The binder covered a patch on the UPF0213 protein MGAS10750_Spy1258 from Streptococcus pyogenes serotype M4, made up of loops and adjoining parts of a strand and a helix. This surface mixed lysines and arginines with an aspartate, a tyrosine and a few aliphatic side chains.

Target sequence: MTTKKAYMYVLECVDKTLYTGYTTDLKKRLATHNAGKGAKYTRYRLPVSLLYYEVFDSKEAAMSAEALFKKRKTRSQKLAYIATHQKEKKNH

Starting minibinder, 77 residues: NEEEEQKRRLKQSFQKLEKAMSKKDKKRLSRLIDKLSAEQIMRAHRKANEAAEKIEDDKEFKRTIGRELLRALEEAQ

Predicted complex (target, then binder):
């Protein structure tokens, strides 16, 4: 089992659209997006903020979660999912 | 307030697009942003990005977003 963590994350763009990605370094990836060097989708929707993330034990698991989140959820479902899981995090 | 802060963020976002606009179009953009609500501006911005979504060339993409943004903002007023 590796000790490297990976993340599936969700950004909120300036126009309130959502972007889902994966990374091994959240802080660095967010800075890359806001520098205009991230994904095409976010480049003209800056600034972006980190709305939500989940931690995984591997890059492959984070990539899988990212793909399913994008493919299997509507915007409404994404927001509902995030709201539920953010409440759980804030309780700590 | 939150509305003014959101408009400020949107204005900052448009600065890259403004580099590809004429002086006349920059003035028009500024006037429209001042007139419209943040929600109207965001909706127009989303429409503009959607219109350019499949364009792979970055220069064409930027030019198209700028053009479609002005068009959508004018339709919103």
């Amino acid at each position: 089992m590796t000790t490297k963590k990976a993340y599936m994350y969700v950004l909120e763009c300036v126009d309130k659209t959502l972007y889902t990605g994966y990374t091994t370094d959240l802080k660095k990836r967010l800075a890359t997006h806001n520098a205009g060097k991230g994904a095409k989708y976010t480049r003209y929707r800056l600034p972006v903020s980190l709305l939500y993330y989940e931690v995984f034990d591997s890059k492959e698991a984070a990539m899988s979660a990212e793909a399913l989140f994008k493919k299997r959820k509507t915007r409404s479902q994404k927001l509902a999912y995030i709201a539920t899981h953010q409440k759980e995090k804030k309780n700590h | 307030n939150e509305e003014e802060e959101q408009k400020r963020r949107l204005k900052q976002s448009f600065q890259k697009l403004e580099k590809a606009m004429s002086k006349k179009d920059k003035k028009r953009l500024s006037r429209l942003i001042d007139k419209l609500s943040a929600e109207q501006i965001m909706r127009a911005h989303r429409k503009a990005n959607e219109a350019a979504e499949k364009i792979e060339d970055d220069k064409e993409f930027k030019r198209t977003i700028g053009r479609e943004l002005l068009r959508a903002l004018e339709e919103a007023q």

Binder helices 1, 3 and 4 lay against the target segments V14 to T17 and K40 to P47. All structures and outcomes described here came from computational prediction and assessment of the interface, and none was measured. Each step mutated the current lead, the best binder up to that point, and was compared with it.

## Step 1: N49 and F61

N49→H and F61→E replaced an asparagine resting against target R45 and a phenylalanine touching target K40 and Y44. The variant showed a large loss in predicted affinity and was set aside. It could not be placed reliably on the target. Exchanging an aromatic ring for a charge may have been costly, but the mutations were not separated here.

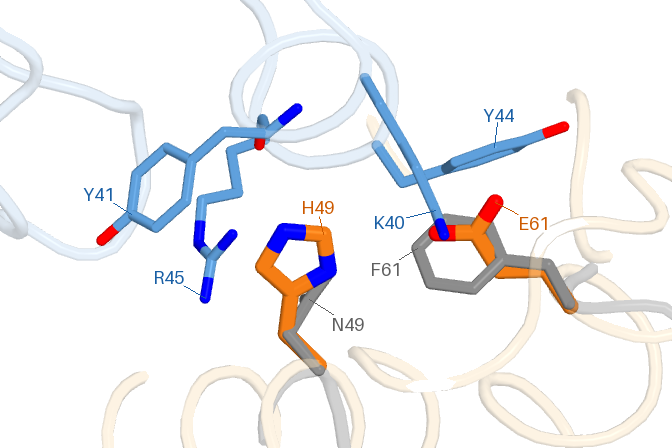
N49→H and F61→E are laid onto the earlier design's pose, with old side chains in gray, new ones in orange and target K40, Y41, Y44 and R45 in blue. Only one of the repeated predictions is pictured each time, with dashes for its possible hydrogen bonds; the description keeps to bonds found in a majority of the models.

## Step 2: K62

K62→G removed a helix 4 side chain that lay against target Y44. Predicted affinity increased, and the variant became the current lead. The glycine only grazed the tyrosine, so added contact did not explain the gain. Removing a positive charge near a basic surface may have helped.

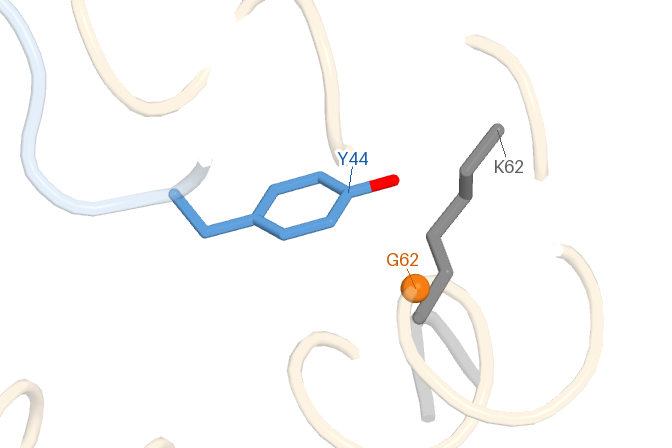
K62→G is shown with target Y44.

## Step 3: N49

N49→H, this time alone, changed the helix 3 residue beside target R45. Introducing it was predicted to lower binding, and it was not kept. The histidine touched target Y44 and R45, and binder S13 gained contact with target V14. The extra contacts did not explain the decline, though the ring may have fitted less well than the smaller amide.

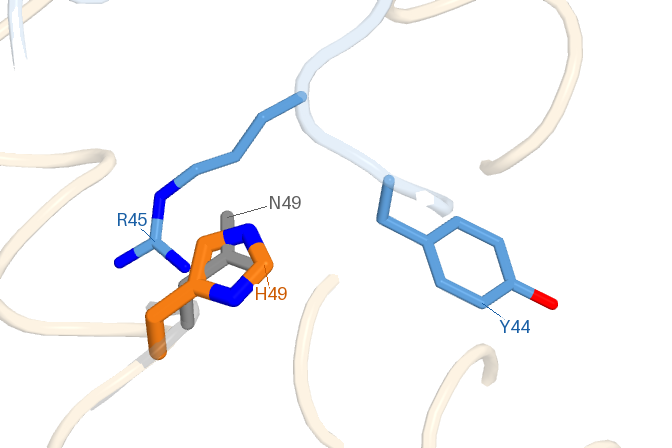
N49→H is shown with target Y44 and R45.

## Step 4: I55

I55→W enlarged a loop residue whose backbone was hydrogen-bonded to target K40. The modelled interaction was severely undermined, so the current lead stood. The backbone bond persisted and binder S13 gained contact with target V14, which left the loss unexplained by the contacts.

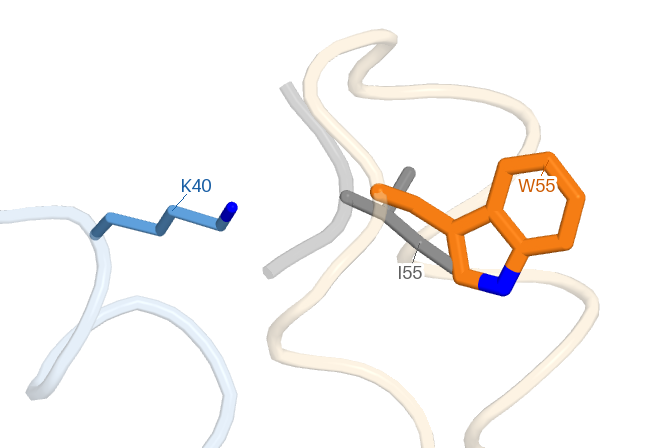
I55→W is shown with target K40.

## Step 5: K16 and F61

K16→R and F61→E altered binder residues that both touched target Y44, with F61 also reaching target K40. The result was a large loss in computed affinity, and the pair was dropped. No dependable complex emerged. The parallel with step 1 cast suspicion on F61→E, although that mutation was not tested alone.

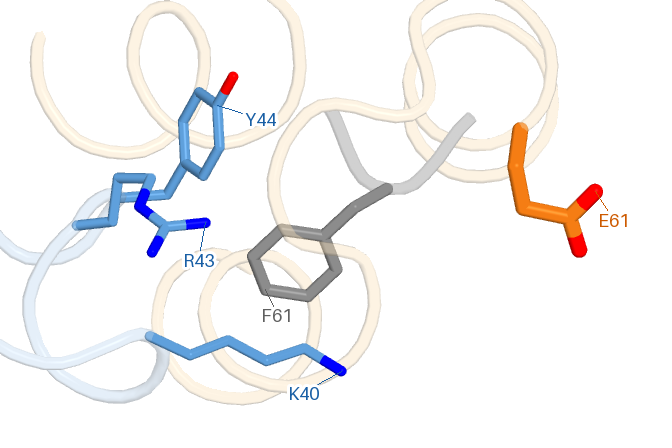
F61→E is laid onto the earlier design's pose, near target K40, R43 and Y44.

## Step 6: N49 and F61

N49→H and F61→E were combined on the lead carrying G62, replacing side chains that met target R45 and target K40 and Y44, respectively. Predicted affinity decreased sharply, and neither was retained. The binding geometry was again uncertain. Since N49→H alone had cost less in this background, the glutamate probably added to the damage by removing the ring's nonpolar surface.

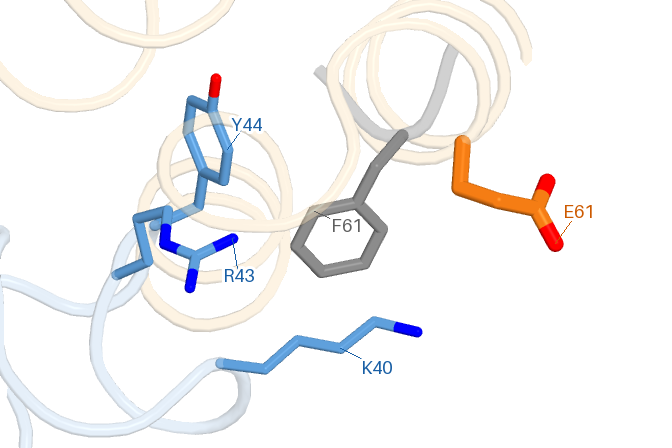
F61→E is overlaid on the earlier design's pose with target K40, R43 and Y44.

## Step 7: L17 and I65

L17→V and I65→V shortened side chains that reached target Y44 from helices 1 and 4. Introducing them was predicted to lower binding greatly, and the current lead was unchanged. The variant had no well-defined position on the target. Valine, though still hydrophobic, may have been too short to enclose the tyrosine, and it is also less favorable in helices.

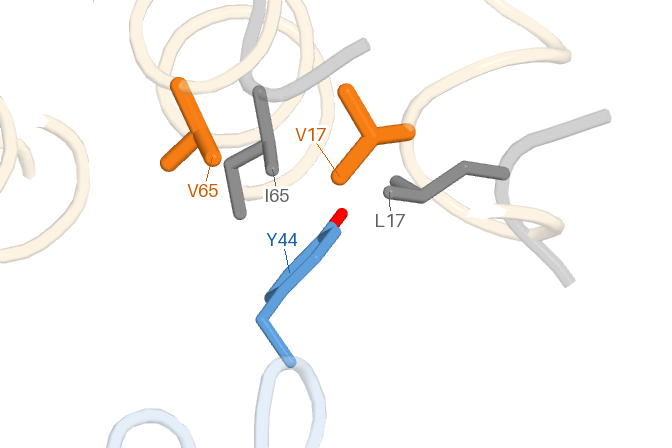
L17→V and I65→V are shown with target Y44.

## Step 8: K16 and L17

K16→E and L17→P changed neighboring binder residues that both lay against target Y44. The modelled interaction was badly undermined, and the variant was discarded. Its contacts could not be assigned with confidence. Proline lacks the backbone amide hydrogen that a helix uses and may have distorted helix 1, though the charge reversal could also have contributed.

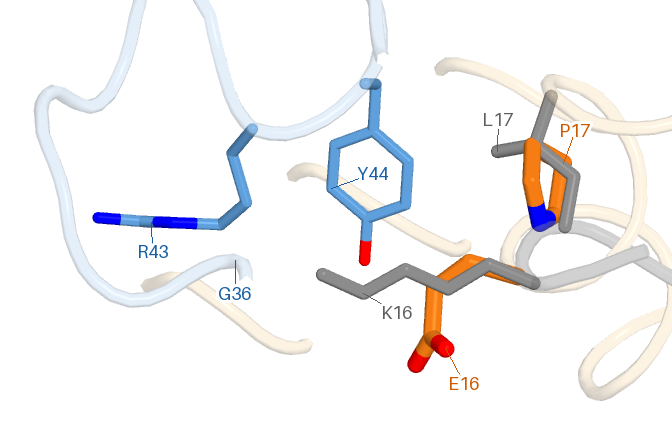
K16→E and L17→P are laid onto the earlier design's pose, near target G36, R43 and Y44.

## Step 9: Q6 and S13

Q6→R and S13→T replaced helix 1 residues hydrogen-bonded to the target backbone at V14 and L46, respectively. The variant showed a large loss in predicted affinity and was not carried forward. No trustworthy arrangement was obtained. Hydrogen bonds to a backbone depend on distance and angle, which the longer arginine or threonine's extra methyl group might have upset.

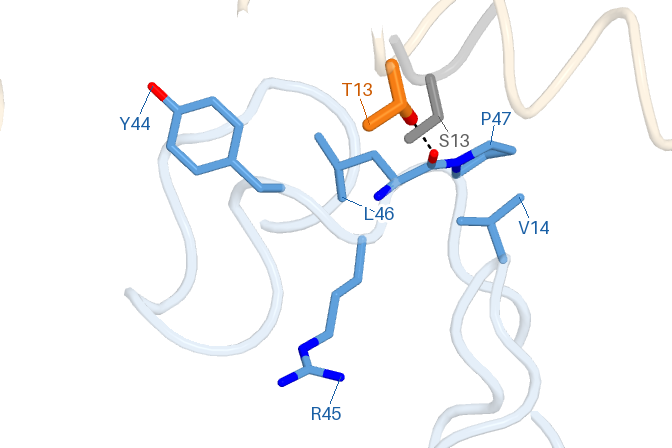
S13→T is shown with target V14, Y44, R45, L46 and P47.

## Step 10: L17

L17→A trimmed the leucine that met target Y44. Computed affinity decreased steeply, so leucine was retained. The binder's placement became uncertain. This single mutation suggested that nonpolar bulk at position 17 mattered in itself, consistent with the valine and proline variants of steps 7 and 8.

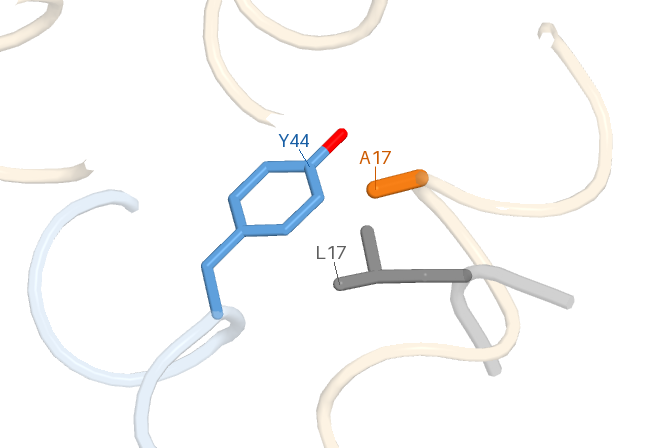
L17→A is shown with target Y44.

## Step 11: E53 and I55

E53→K and I55→L changed residues whose backbones were hydrogen-bonded to target K40 in the current lead. Introducing the pair was predicted to lower binding greatly, and it was set aside. The new contacts could not be resolved. A lysine near target K40 may have been repelled, or the loop may have depended on isoleucine's shape.

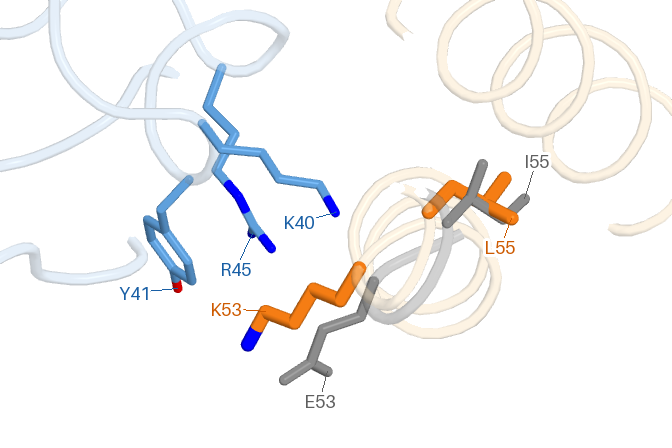
I55→L and E53→K are laid onto the earlier design's pose, near target K40, Y41 and R45.

## Step 12: I55 and I65

I55→D altered the loop residue bonded through its backbone to target K40, while I65→Y enlarged a neighbor of target Y44. The modelled interaction was strongly undermined, and both isoleucines stayed. No reliable complex was found. The new tyrosine may have caused crowding, but every replacement of I55 had accompanied a large loss, hinting that its side chain supported the loop.

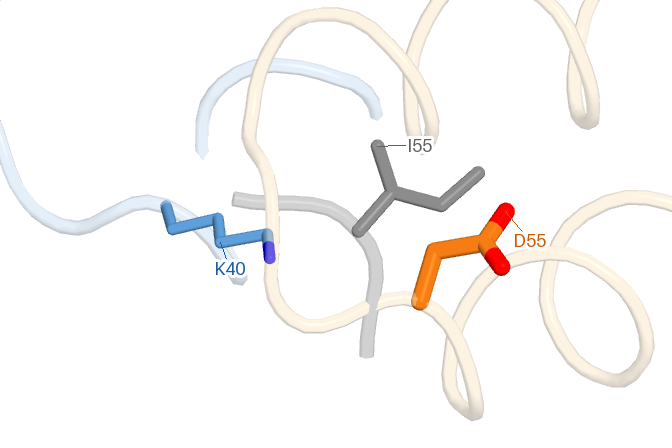
I55→D is shown with target K40.

## Step 13: K16 and H45

K16→R changed a binder residue touching target Y44. Alongside it, H45→L replaced a histidine that lay against target D15 and R45 and was hydrogen-bonded to target D15 and the backbone of target Y44. The variant showed a gain in predicted affinity and became the current lead.

Binder R16 still touched target Y44, whereas L45 kept only the packing against target D15. Binder N49 now formed a hydrogen bond to the backbone of target Y44. Leucine may have made room for the asparagine to take over that role, but neither mutation could be credited separately.

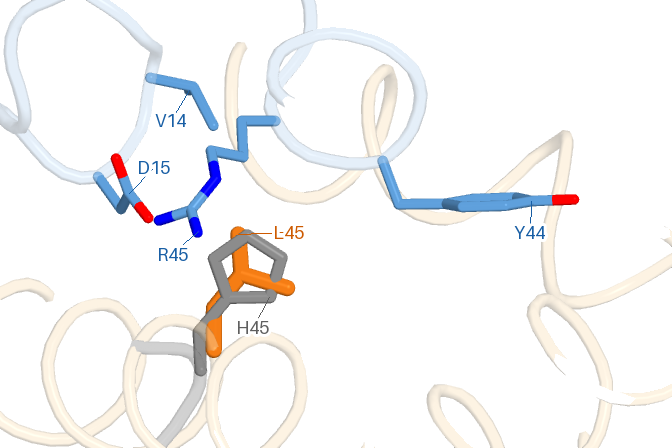
H45→L is shown with target V14, D15, Y44 and R45.

## Step 14: L10 and R46

L10→W enlarged a residue resting on target V14. R46→E reversed the charge of one that touched target D15 and T17 and was hydrogen-bonded to the former's backbone. Predicted affinity decreased sharply, and the pair was rejected. The complex was poorly defined. Glutamate may have been repelled by target D15, or tryptophan may have been too large for its site.

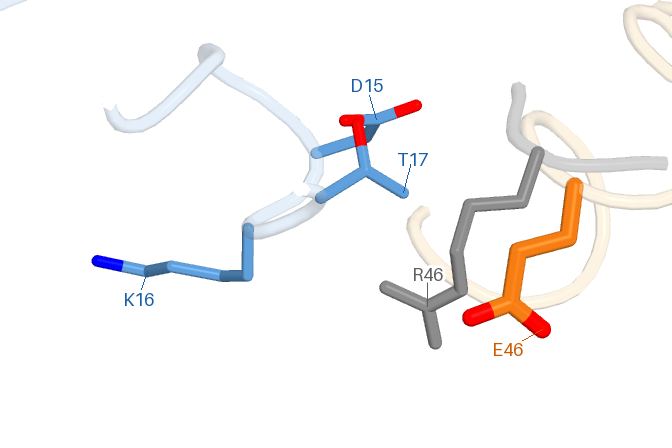
R46→E is laid onto the earlier design's pose, near target D15, K16 and T17.

## Step 15: N49

N49→D replaced the amide that touched target R45 and was bonded to the backbone of target Y44. Introducing it was predicted to lower binding greatly, and it was not adopted. No convincing placement resulted. Aspartate is similar in size, but its side chain cannot donate a hydrogen bond to a backbone carbonyl, which probably outweighed any attraction to the nearby arginine.

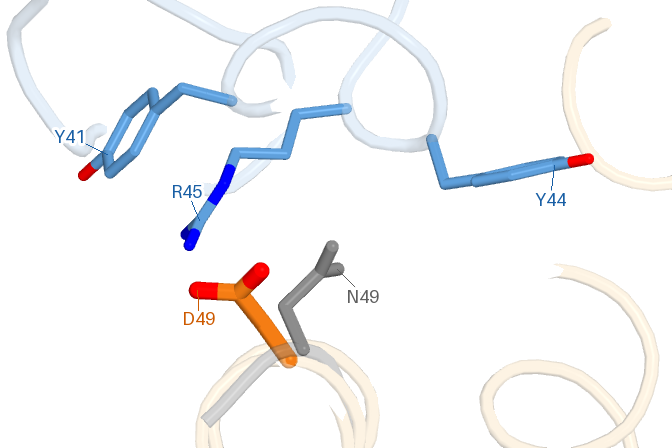
N49→D is laid onto the earlier design's pose, near target Y41, Y44 and R45.

## Step 16: A52

A52→N put a polar side chain at a helix 3 position that only brushed target K40. The modelled interaction was undermined, and alanine was kept. Contact with target K40 remained marginal and did not explain the result. Asparagine's weaker preference for helices was one possible cause.

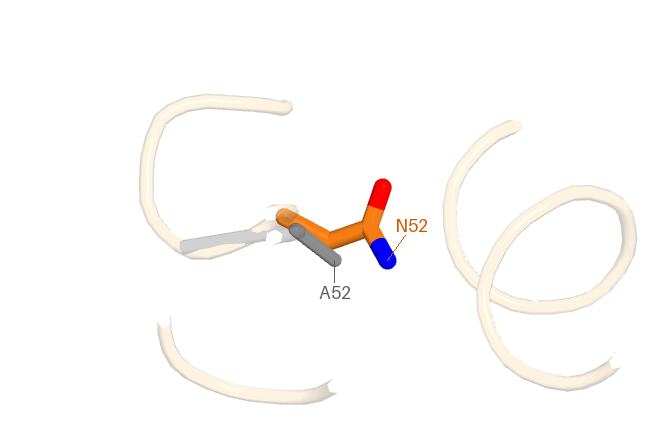
A52→N is shown, with no target residue close enough to be drawn.

## Step 17: N49

N49→A removed the amide that engaged target R45 and the backbone of target Y44. The variant showed a large loss in computed affinity and was dropped. It could not be positioned with confidence. Together with the histidine and aspartate variants, this suggested that the site preferred a compact, neutral hydrogen-bond donor.

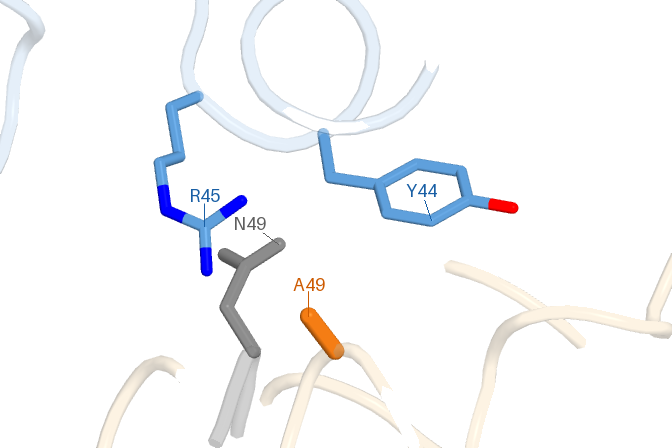
N49→A is shown with target Y44 and R45.

## Step 18: R46 and F61

R46→L and F61→L replaced the arginine at target D15 and T17 and the ring at target K40 and Y44. Predicted affinity decreased greatly, leaving the current lead in place.

Binder L61 kept the ring's partners. Binder L46 still touched target D15 but lost the bond to its backbone and the contact with target T17. Elsewhere, binder L45 parted from target D15, and binder R16 came close to the like charge of target R43. These changes pointed toward the missing arginine, although F61→L could also have contributed.

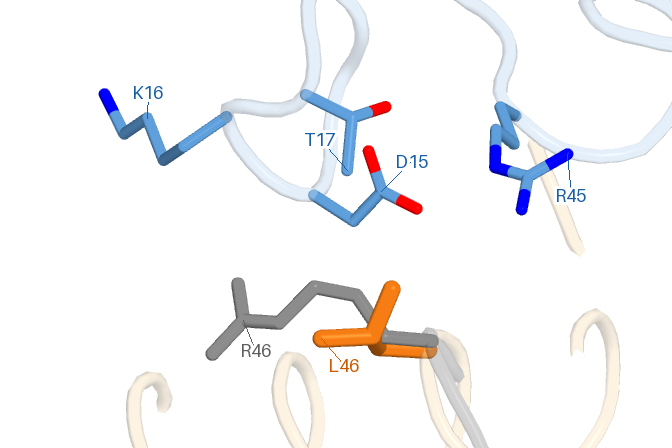
R46→L is shown with target D15, K16, T17 and R45.

## Step 19: S13

S13→Y enlarged the serine bonded to the backbone of target L46. Introducing it was predicted to lower binding greatly, and serine was retained.

The tyrosine bonded instead to the backbone of target Y44 and lay against target Y44, R45 and L46. Binder R9 gained contact with target V14 and a bond to the backbone of target P47, which binder Q12 now also touched. However, binder L17 lost contact with target Y44, and binder E53 lost its backbone bond to target K40. The bulky ring probably shifted the binder, trading established contacts for less useful ones.

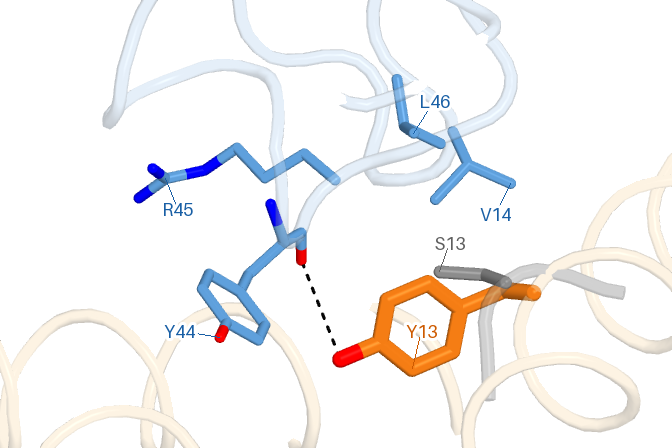
S13→Y is shown with target V14, Y44, R45 and L46.

## The resulting design

The best design carried K62→G, K16→R and H45→L, and was predicted to bind far better than the starting design, with a confidently modelled interface.

Final sequence: NEEEEQKRRLKQSFQRLEKAMSKKDKKRLSRLIDKLSAEQIMRALRKANEAAEKIEDDKEFGRTIGRELLRALEEAQ

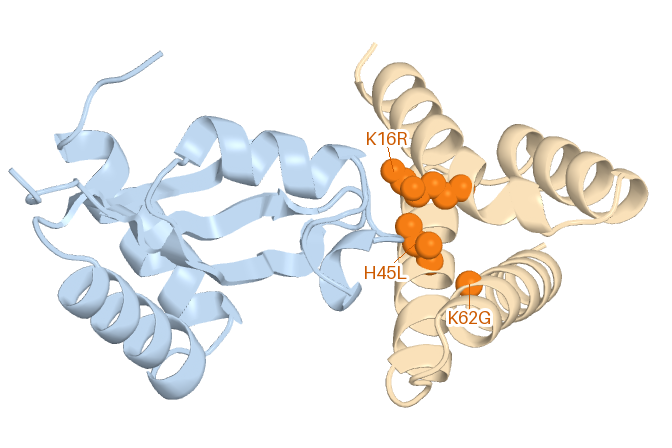
The whole final complex is shown with the target in pale blue, the binder in pale orange and side chains that differ from the start as orange spheres.

The predictions favored a binder that surrounded target Y44 with substantial nonpolar side chains: L17, F61 and I65. Support was most direct for L17, since the other two were changed only in pairs. They also favored a small hydrogen-bonding serine at position 13, a neutral amide at 49 and, less certainly, arginine at 46, each bonded to the target backbone. Isoleucine was preferred in the loop at 55 and alanine at 52. Glycine was preferred to lysine at 62, and R16 and L45 were favored as a pair. Binder Q6 and L10 remained against target V14, while binder M42 and the salt bridge from binder D58 to target R43 persisted untested.

The predictions disfavored shortening L17, placing a charge at 61, replacing N49 and adding bulky rings at 13 or 55. Proline in helix 1 and charge reversals at 46 or 53 also fared poorly, though only in paired mutations. Overall, they favored close packing around target Y44 and well-placed hydrogen bonds to the target backbone over larger side chains that merely touched more of the surface.